Mutations in a minibinder against an Actinomycetes helix-turn-helix domain-containing protein

The target was a helix-turn-helix domain-containing protein from Actinomycetes, or possibly one domain of it.

Target sequence: VRGGRVGEDELPAGRVGVGPEVAVLGLPGSWAEARTALRFTAEGTAQDPGERVVHADDLGGIALLAGLIAPGAEPPPDVRDLERAAADAPWMLATLHAVATTASLRAAADGVNVHHSTLQDRLTHAEAVLGWPVRTPRGRLRLHLALTLRHLARGG

Starting binder: MSFPKVIVKPYGPSEEENEEIDELIKEAEEKGVFIPPINLEDLSEEDIEKVKEILEEIIEEVS

Co-folded model of the target and the binder:
């Protein structure tokens, strides 16, 4: 085996964390990393966008964030603001996720199947609720971190 | 259910089987831990016992 990854169709339904490929006696380490990766997963729906399956090998330094927030912890301020924004509109989290994870606003609009002008209107609304811009490089980073922290603070 | 998965690097096909390890892998899978088939052919009996202990610890942690 050349260390290939298990495809999504080979895994169970629901959120899945995948540890690194290891020799058999290294399983405890791979298991620990898989549990960490699980914390970064999403249901993959409009209401909980993101990756259903997360491979520990894809996280790099992002994995260190898991040590900063316990499952079930009180959400940080940016996460509370995200949740408030999500309560305003059913399209909010999917739209913000698309902005954080695609290369451009055009790609984000395509990802959520809206015209460019609709996306711009959505983001103006989102920024008003959040209190900070999401269409700048710093804002996209802050947004991505807030979305990640939302998953890490989750109790399950 | 959301499950971690652990992948071991298999050697080529093996005709050797261990019923106890196969049962542990099945039990782990039922509890959400997917472990690909393990090639036991190149493992000493001591290493095979370590594998059993590892599997038992993982199963206990998720039980």
């Amino acid at each position: 085996v050349r260390g290939g990854r298990v495809g999504e169709d080979e895994l169970p339904a629901g959120r899945v964390g995948v540890g690194p490929e290891v020799a058999v006696l290294g399983l405890p380490g791979s298991w620990a990393e898989a549990r960490t990766a699980l914390r970064f997963t999403a249901e993959g729906t409009a209401q909980d966008p993101g990756e259903r399956v997360v491979h520990a090998d894809d996280l790099g330094g992002i994995a260190l964030l898991a040590g900063l927030i316990a499952p079930g912890a009180e959400p940080p301020p940016d996460v509370r603001d995200l949740e408030r924004a999500a309560a305003d509109a059913p399209w909010m989290l999917a739209t913000l996720h698309a902005v954080a994870t695609t290369a451009s606003l055009r790609a984000a609009a395509d990802g959520v199947n809206v015209h460019h002008s609709t996306l711009q209107d959505r983001l103006t609304h989102a920024e008003a609720v959040l209190g900070w811009p999401v269409r700048t490089p710093r804002g996209r980073l802050r947004l991505h971190l807030a979305l990640t922290l939302r998953h890490l603070a989750r109790g399950g | 259910m959301s499950f971690p998965k652990v992948i071991v690097k298999p050697y080529g096909p093996s005709e050797e089987e261990n019923e106890e390890i196969d049962e542990l892998i099945k039990e782990a899978e039922e509890k959400g831990v997917f472990i690909p088939p393990i090639n036991l052919e190149d493992l000493s009996e001591e290493d095979i016992e370590k594998v059993k202990e590892i599997l038992e610890e993982i199963i206990e942690e998720v039980s």

All structures and binding outcomes described here were predicted by computation, and none was measured.

1. The binder mutations K9D/P10R were predicted to destabilize the complex, and the starting design remained the running best. Binder loop residue K9 had rested against target E21, while P10 had no steady partner. The variant could not be placed with confidence, but an aspartate beside that glutamate may have introduced charge repulsion.

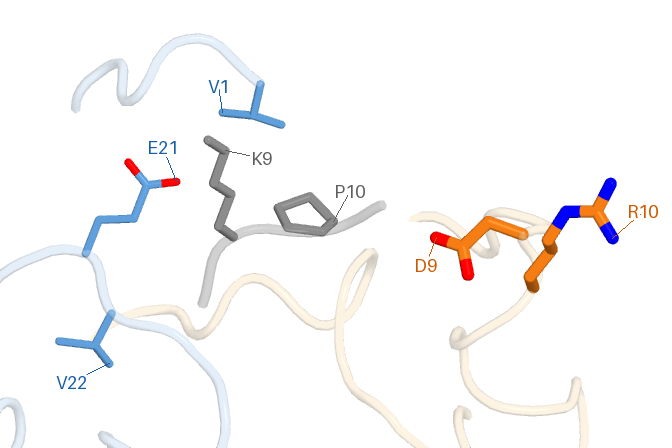
K9D/P10R overlaid on the earlier pose near target E21 and V22, with old side chains gray, new ones orange and target residues blue. Only one of the repeated predictions is pictured each time, with dashes for its possible hydrogen bonds; the text counts only contacts that most of the models share.

2. K5R/I38G was computed to be unfavorable and was dropped. Binder K5, in the first strand, had touched target V6 and L11 and paired its backbone with target G17 and G19. Binder loop residue I38 had covered target V24. No reliable binding geometry emerged, and although glycine removed a nonpolar side chain, neither mutation could be blamed alone.

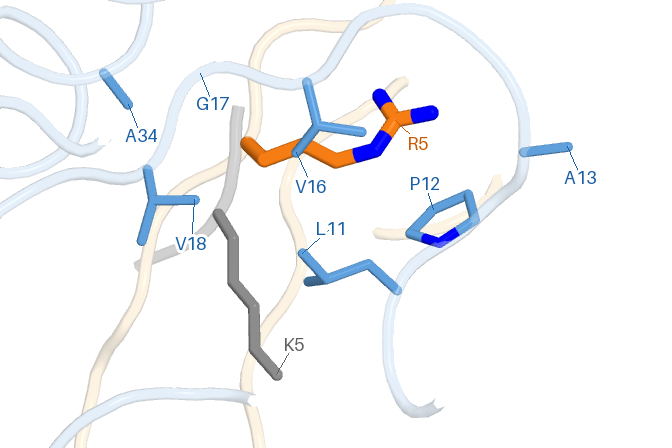
K5R among target L11, P12, G17 and V18.

3. With F3I/L43K/D47P/I54H, the design was predicted to bind worse. In the binder's loops, F3 had grazed target G17 and L38, and L43 had met target V24. In its second helix, D47 had touched target L25, and I54 had covered target L25, L27 and P28. The new pose was uncertain; polar groups facing this hydrophobic patch and a proline in the helix were plausible costs.

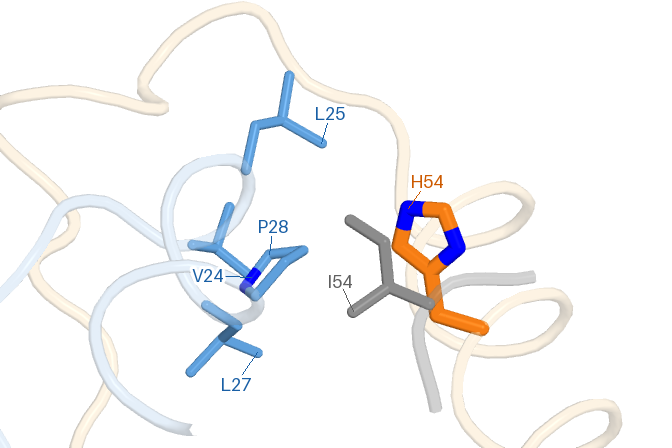
I54H superimposed on the earlier pose beside target V24, L25, L27 and P28.

4. K5R/V6S/F34Y/L55E made binding less likely, by the model. Besides altering the strand at K5, it replaced three nonpolar binder residues: V6 against target L27, S30 and W31, loop residue F34 against target P12, and helix residue L55 at the edge of target L27. Serine and glutamate may have suited these surroundings poorly, though no dependable structure showed it.

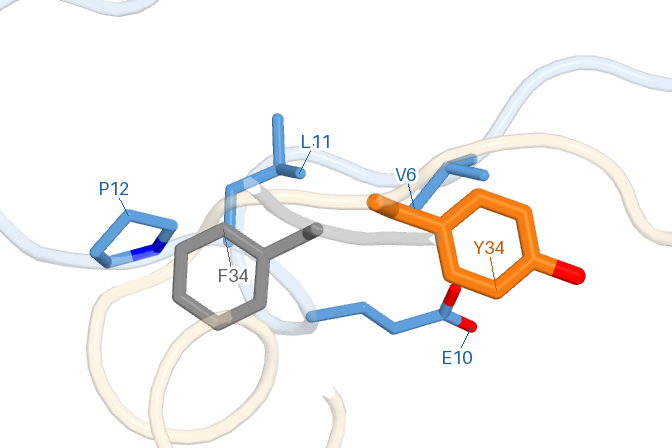
F34Y laid onto the earlier pose near target V6, E10, L11 and P12.

5. S2N/F3Y left predicted binding about the same and was not kept. Binder S2 had hydrogen-bonded to the backbone of target R15, whereas N2 only brushed target E43 and Y3 found no lasting partner. The binder also shifted, bringing its P4, V6 and I7 against target L38, R35 and L11, respectively. These gains may have offset the lost bond.

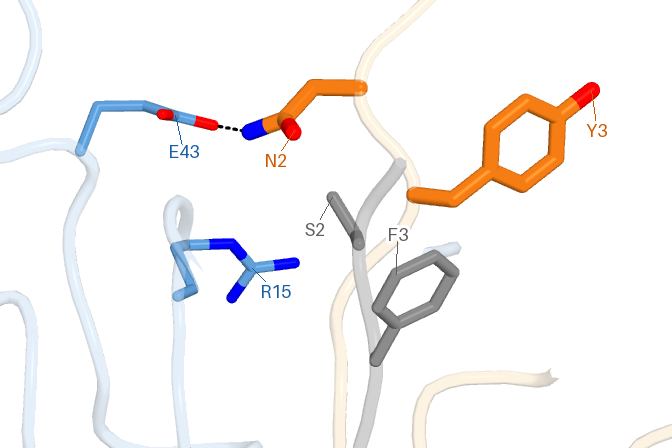
S2N/F3Y with target R15 and E43, the old binder overlaid on the new pose.

6. The model made the V6A/D47S variant less likely to bind than the running best. Both mutations shortened binder side chains that had reached a helical stretch of the target, V6 at L27, S30 and W31, and D47 at L25. The variant's position was unresolved, but poorer filling of that surface was a reasonable explanation.

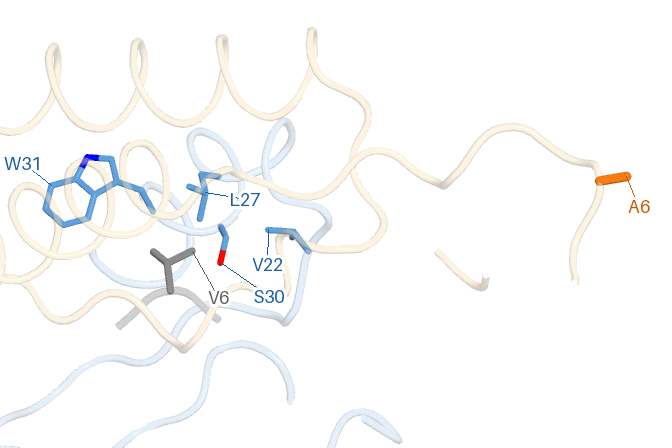
V6A set on the earlier pose among target V22, L27, S30 and W31.

7. V6L/V8N/V33M/V62I was predicted to destabilize the complex. Binder V6, V33 and V62 had all touched target W31, and binder V8 had lain against target V24 and L27. Larger residues might have crowded the tryptophan, or asparagine might have mismatched its nonpolar neighbors. Without a trustworthy pose, these possibilities could not be separated.

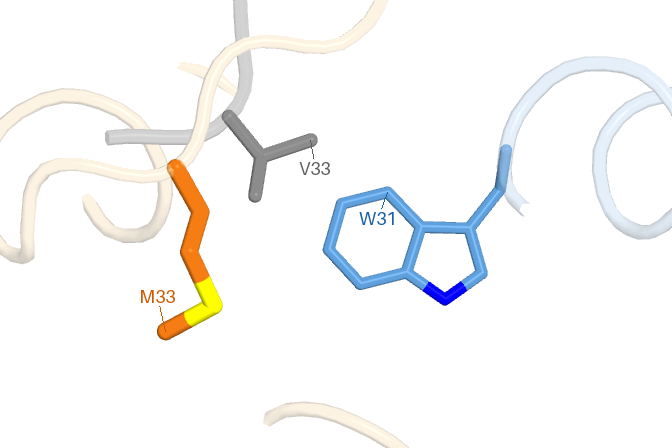
V33M overlaid on the earlier pose next to target W31.

8. The next step, P4I/V8E/F34M/E61F, was computed to be unfavorable. Binder P4 had contacted target W31 and A34, and binder F34 target P12. From the second helix, binder E61 had hydrogen-bonded to target W31 and formed a salt bridge with target R35, neither of which phenylalanine could do. A charge at binder position 8 was another likely cost, though the geometry was uncertain.

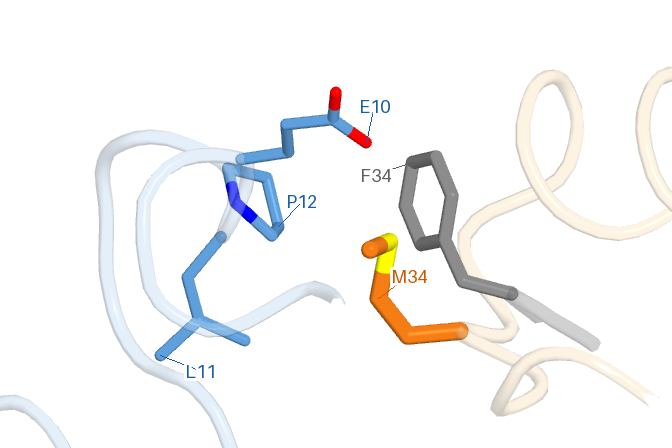
F34M beside target E10, L11 and P12.

9. F3L/V8M was computed to be roughly neutral, so the starting design stayed the running best. In a shifted pose, binder L3 settled against target P12, replacing the glancing contacts of F3. Binder M8, however, did not retain valine's contacts with target V24 and L27. The gain and loss may have balanced.

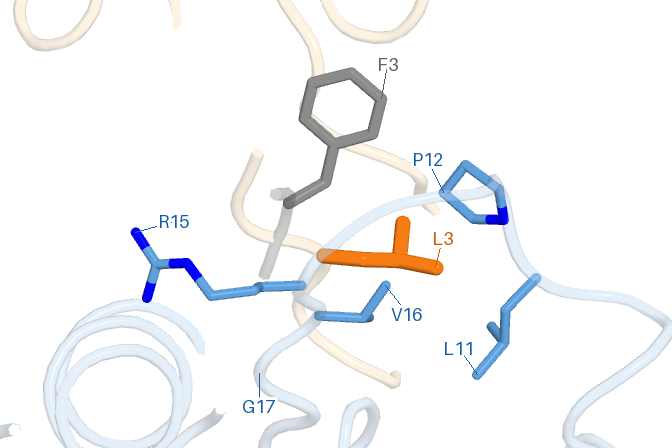
F3L near target L11, P12, R15 and G17.

10. The V6T/V8A/K9R/E61D variant was predicted to bind worse. It preserved the charges facing target E21 and R35, yet could not be reliably positioned. The binder's shorter D61 may have fallen short of target W31 and R35, while its T6 and A8 offered less hydrophobic surface to the region around target L27.

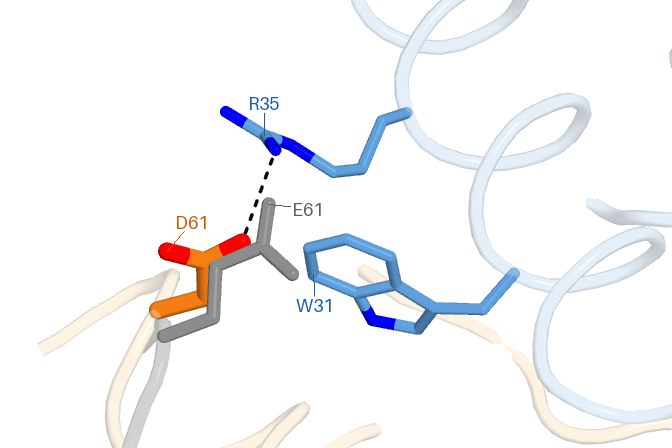
E61D with target W31 and R35.

11. I7E/F34Q lowered the modelled likelihood of binding. Binder strand residue I7 had leaned on target E21 while pairing its backbone with target V22, and binder F34 had covered target P12. The new contacts were undetermined. Repulsion between glutamates and the loss of an aromatic ring against proline were both possible causes.

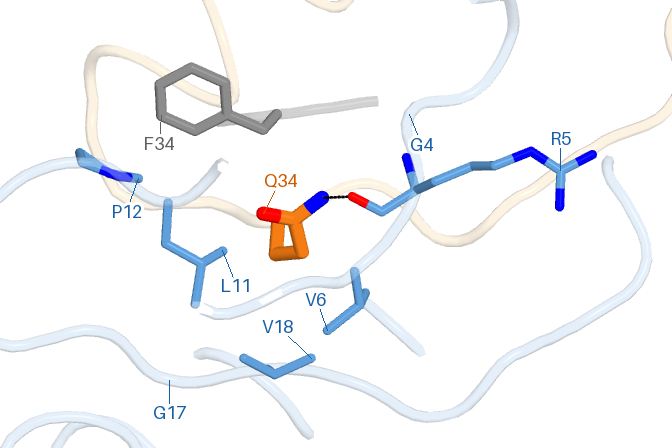
F34Q among target V6, L11, P12 and V18.

12. A less stable complex was predicted for P4T/V8R. Both binder loop positions had faced nonpolar target residues, P4 at W31 and A34, and V8 at V24 and L27. No clear pose was obtained, but burying a hydroxyl or a charged group there would probably have carried a desolvation cost.

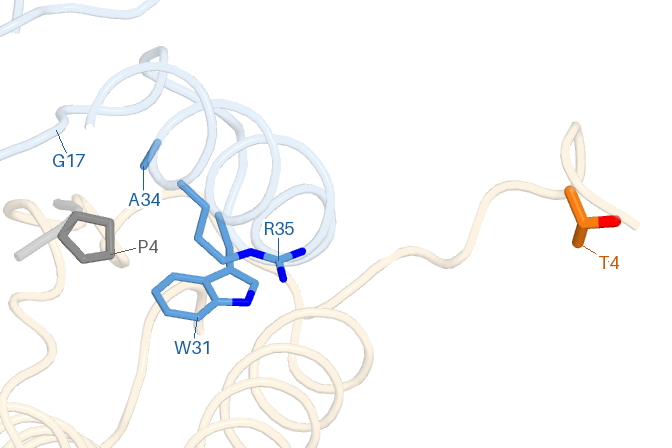
P4T superimposed on the earlier pose near target W31, A34 and R35.

13. S2D/I7R was computed to be unfavorable. It altered the binder residues that had bonded to the backbone of target R15 and rested on target E21. Arginine might have been expected to attract that glutamate, but the variant had no well-defined placement, and the earlier contacts did not explain the result.

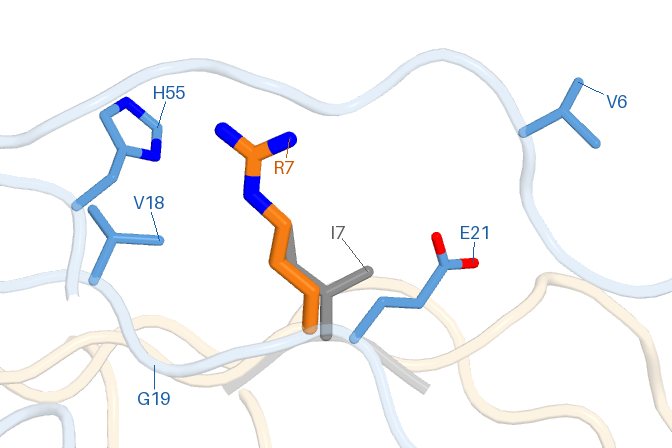
I7R near target V18, G19, E21 and H55.

14. Carrying P4K/V6M, the design was predicted to bind worse. Binder P4 and V6 had both placed compact side chains against target W31. Their long, flexible replacements, one of them charged, may have fitted poorly, although the modelled arrangement was too doubtful to confirm this.

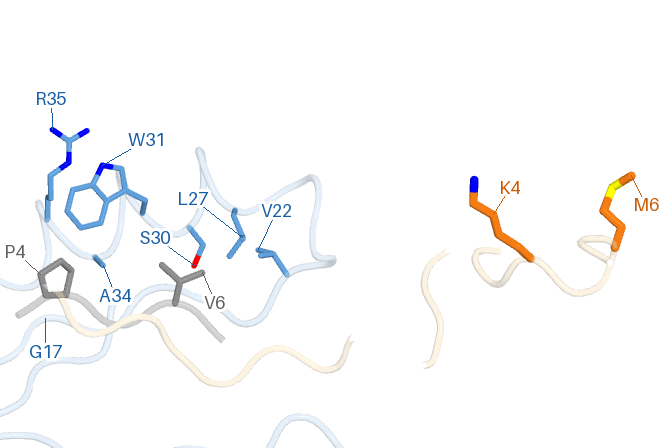
P4K/V6M laid onto the earlier pose beside target L27, S30, W31 and A34.

15. F3I/D47E/I54R/L55R was predicted to destabilize the complex. Apart from the peripheral F3, these binder positions lay in the second helix, facing target L25, L27 and P28. The variant's pose was unreliable, but exchanging aliphatic residues for adjacent arginines plausibly spoiled the helix's match to this hydrophobic surface.

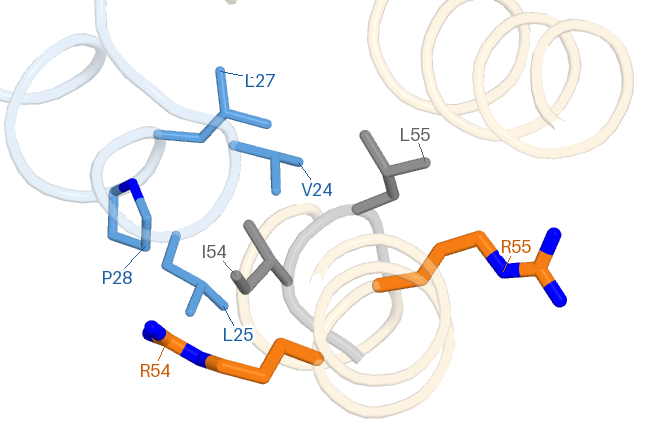
I54R/L55R with target V24, L25, L27 and P28.

16. K5F/V8I/V33M/E61M was less likely to bind, by the model, leaving the starting design as the running best. The binder's changes at V8 and V33 stayed nonpolar, and F5 added a bulky ring to its strand. Binder M61 could not reproduce the salt bridge to target R35, a possible cause that the uncertain structure left unconfirmed.

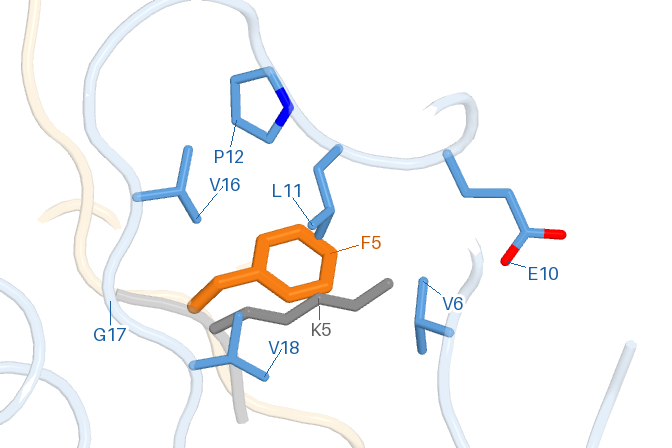
K5F among target V6, L11, P12 and G17.

17. V8L/P10V was predicted to bind far better and became the running best. Binder L8 now lay against target L27 and W31. Binder V10, replacing a proline without steady contacts, took over target V24 and L27 from the former V8. The strand slid along the target: binder K5 now paired with target R15 and G17 and bonded to the backbone of target A13, while binder I7 paired with target G17 and G19. Binder P4 also reached target R15 and L38. Fuller hydrophobic coverage in this new register probably helped, but neither mutation was tested alone.

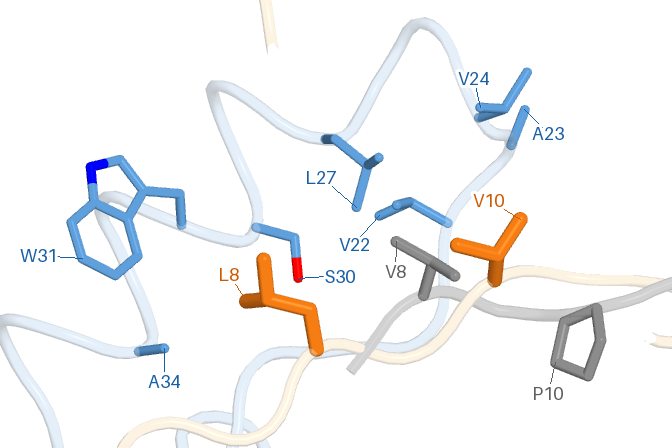
V8L/P10V near target V24, L27 and W31, the old binder overlaid on the new pose.

18. Added to that design, S2N/K5S/I7V/P13E was predicted to stabilize the complex further and was kept. Binder S5 and V7 preserved the strand pairing and contact with target P12, and V7 still met target V16 and V18. Binder N2 touched target A13 and G14 without serine's hydrogen bonds, and binder S5 lost lysine's bond to target A13. Binder position 13 had no steady partner before or after. These contacts did not explain the improvement.

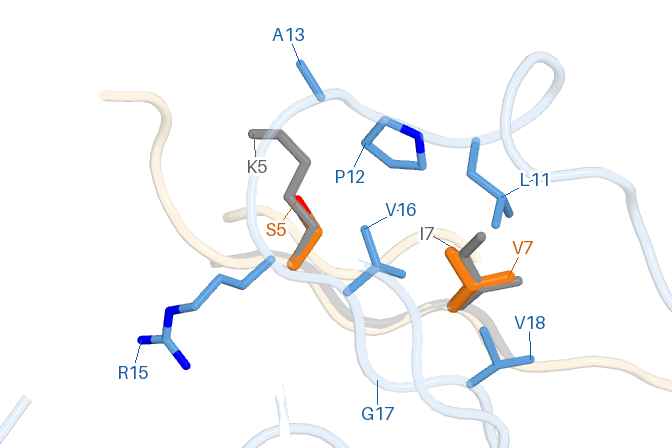
I7V and K5S with target P12, R15, V16, G17 and V18.

The overall best design carried S2N/K5S/I7V/V8L/P10V/P13E. It had a confidently modelled interface and was predicted to bind far better than the start.

Final binder: MNFPSVVLKVYGESEEENEEIDELIKEAEEKGVFIPPINLEDLSEEDIEKVKEILEEIIEEVS

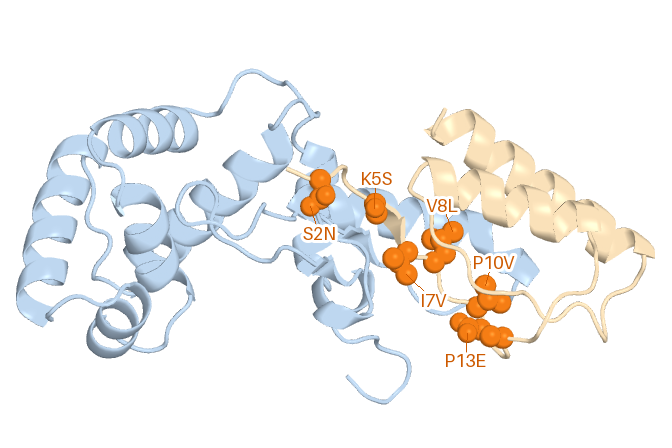
The whole final complex, with the target pale blue, the binder pale orange and side chains that differ from the start as orange spheres.

The predictions favored a binder that paired its backbone with the target, through binder positions 5 and 7 at target R15, G17 and G19, and binder K9 and Y11 at target V22. Serine and valine sufficed at 5 and 7. Aliphatic side chains at binder positions 6, 8 and 10 covered target V24, L27, W31 and A34, and the largest predicted gain came from L8 and V10 together. The binder's nonpolar I38, L43, V51 and I54 covered target V24, L25 and P28, its V33, I58 and V62 surrounded target W31, and its F34 met target P12. Binder E61 supplied a carboxylate for target W31 and R35.

The predictions disfavored variants that put polar or charged residues at binder positions 4, 6, 7, 8 or 54, or that replaced V6, F34 or E61. Because each of those mutations came with others, the evidence supported preserving the hydrophobic face and its glutamate more firmly than any rule for a single position.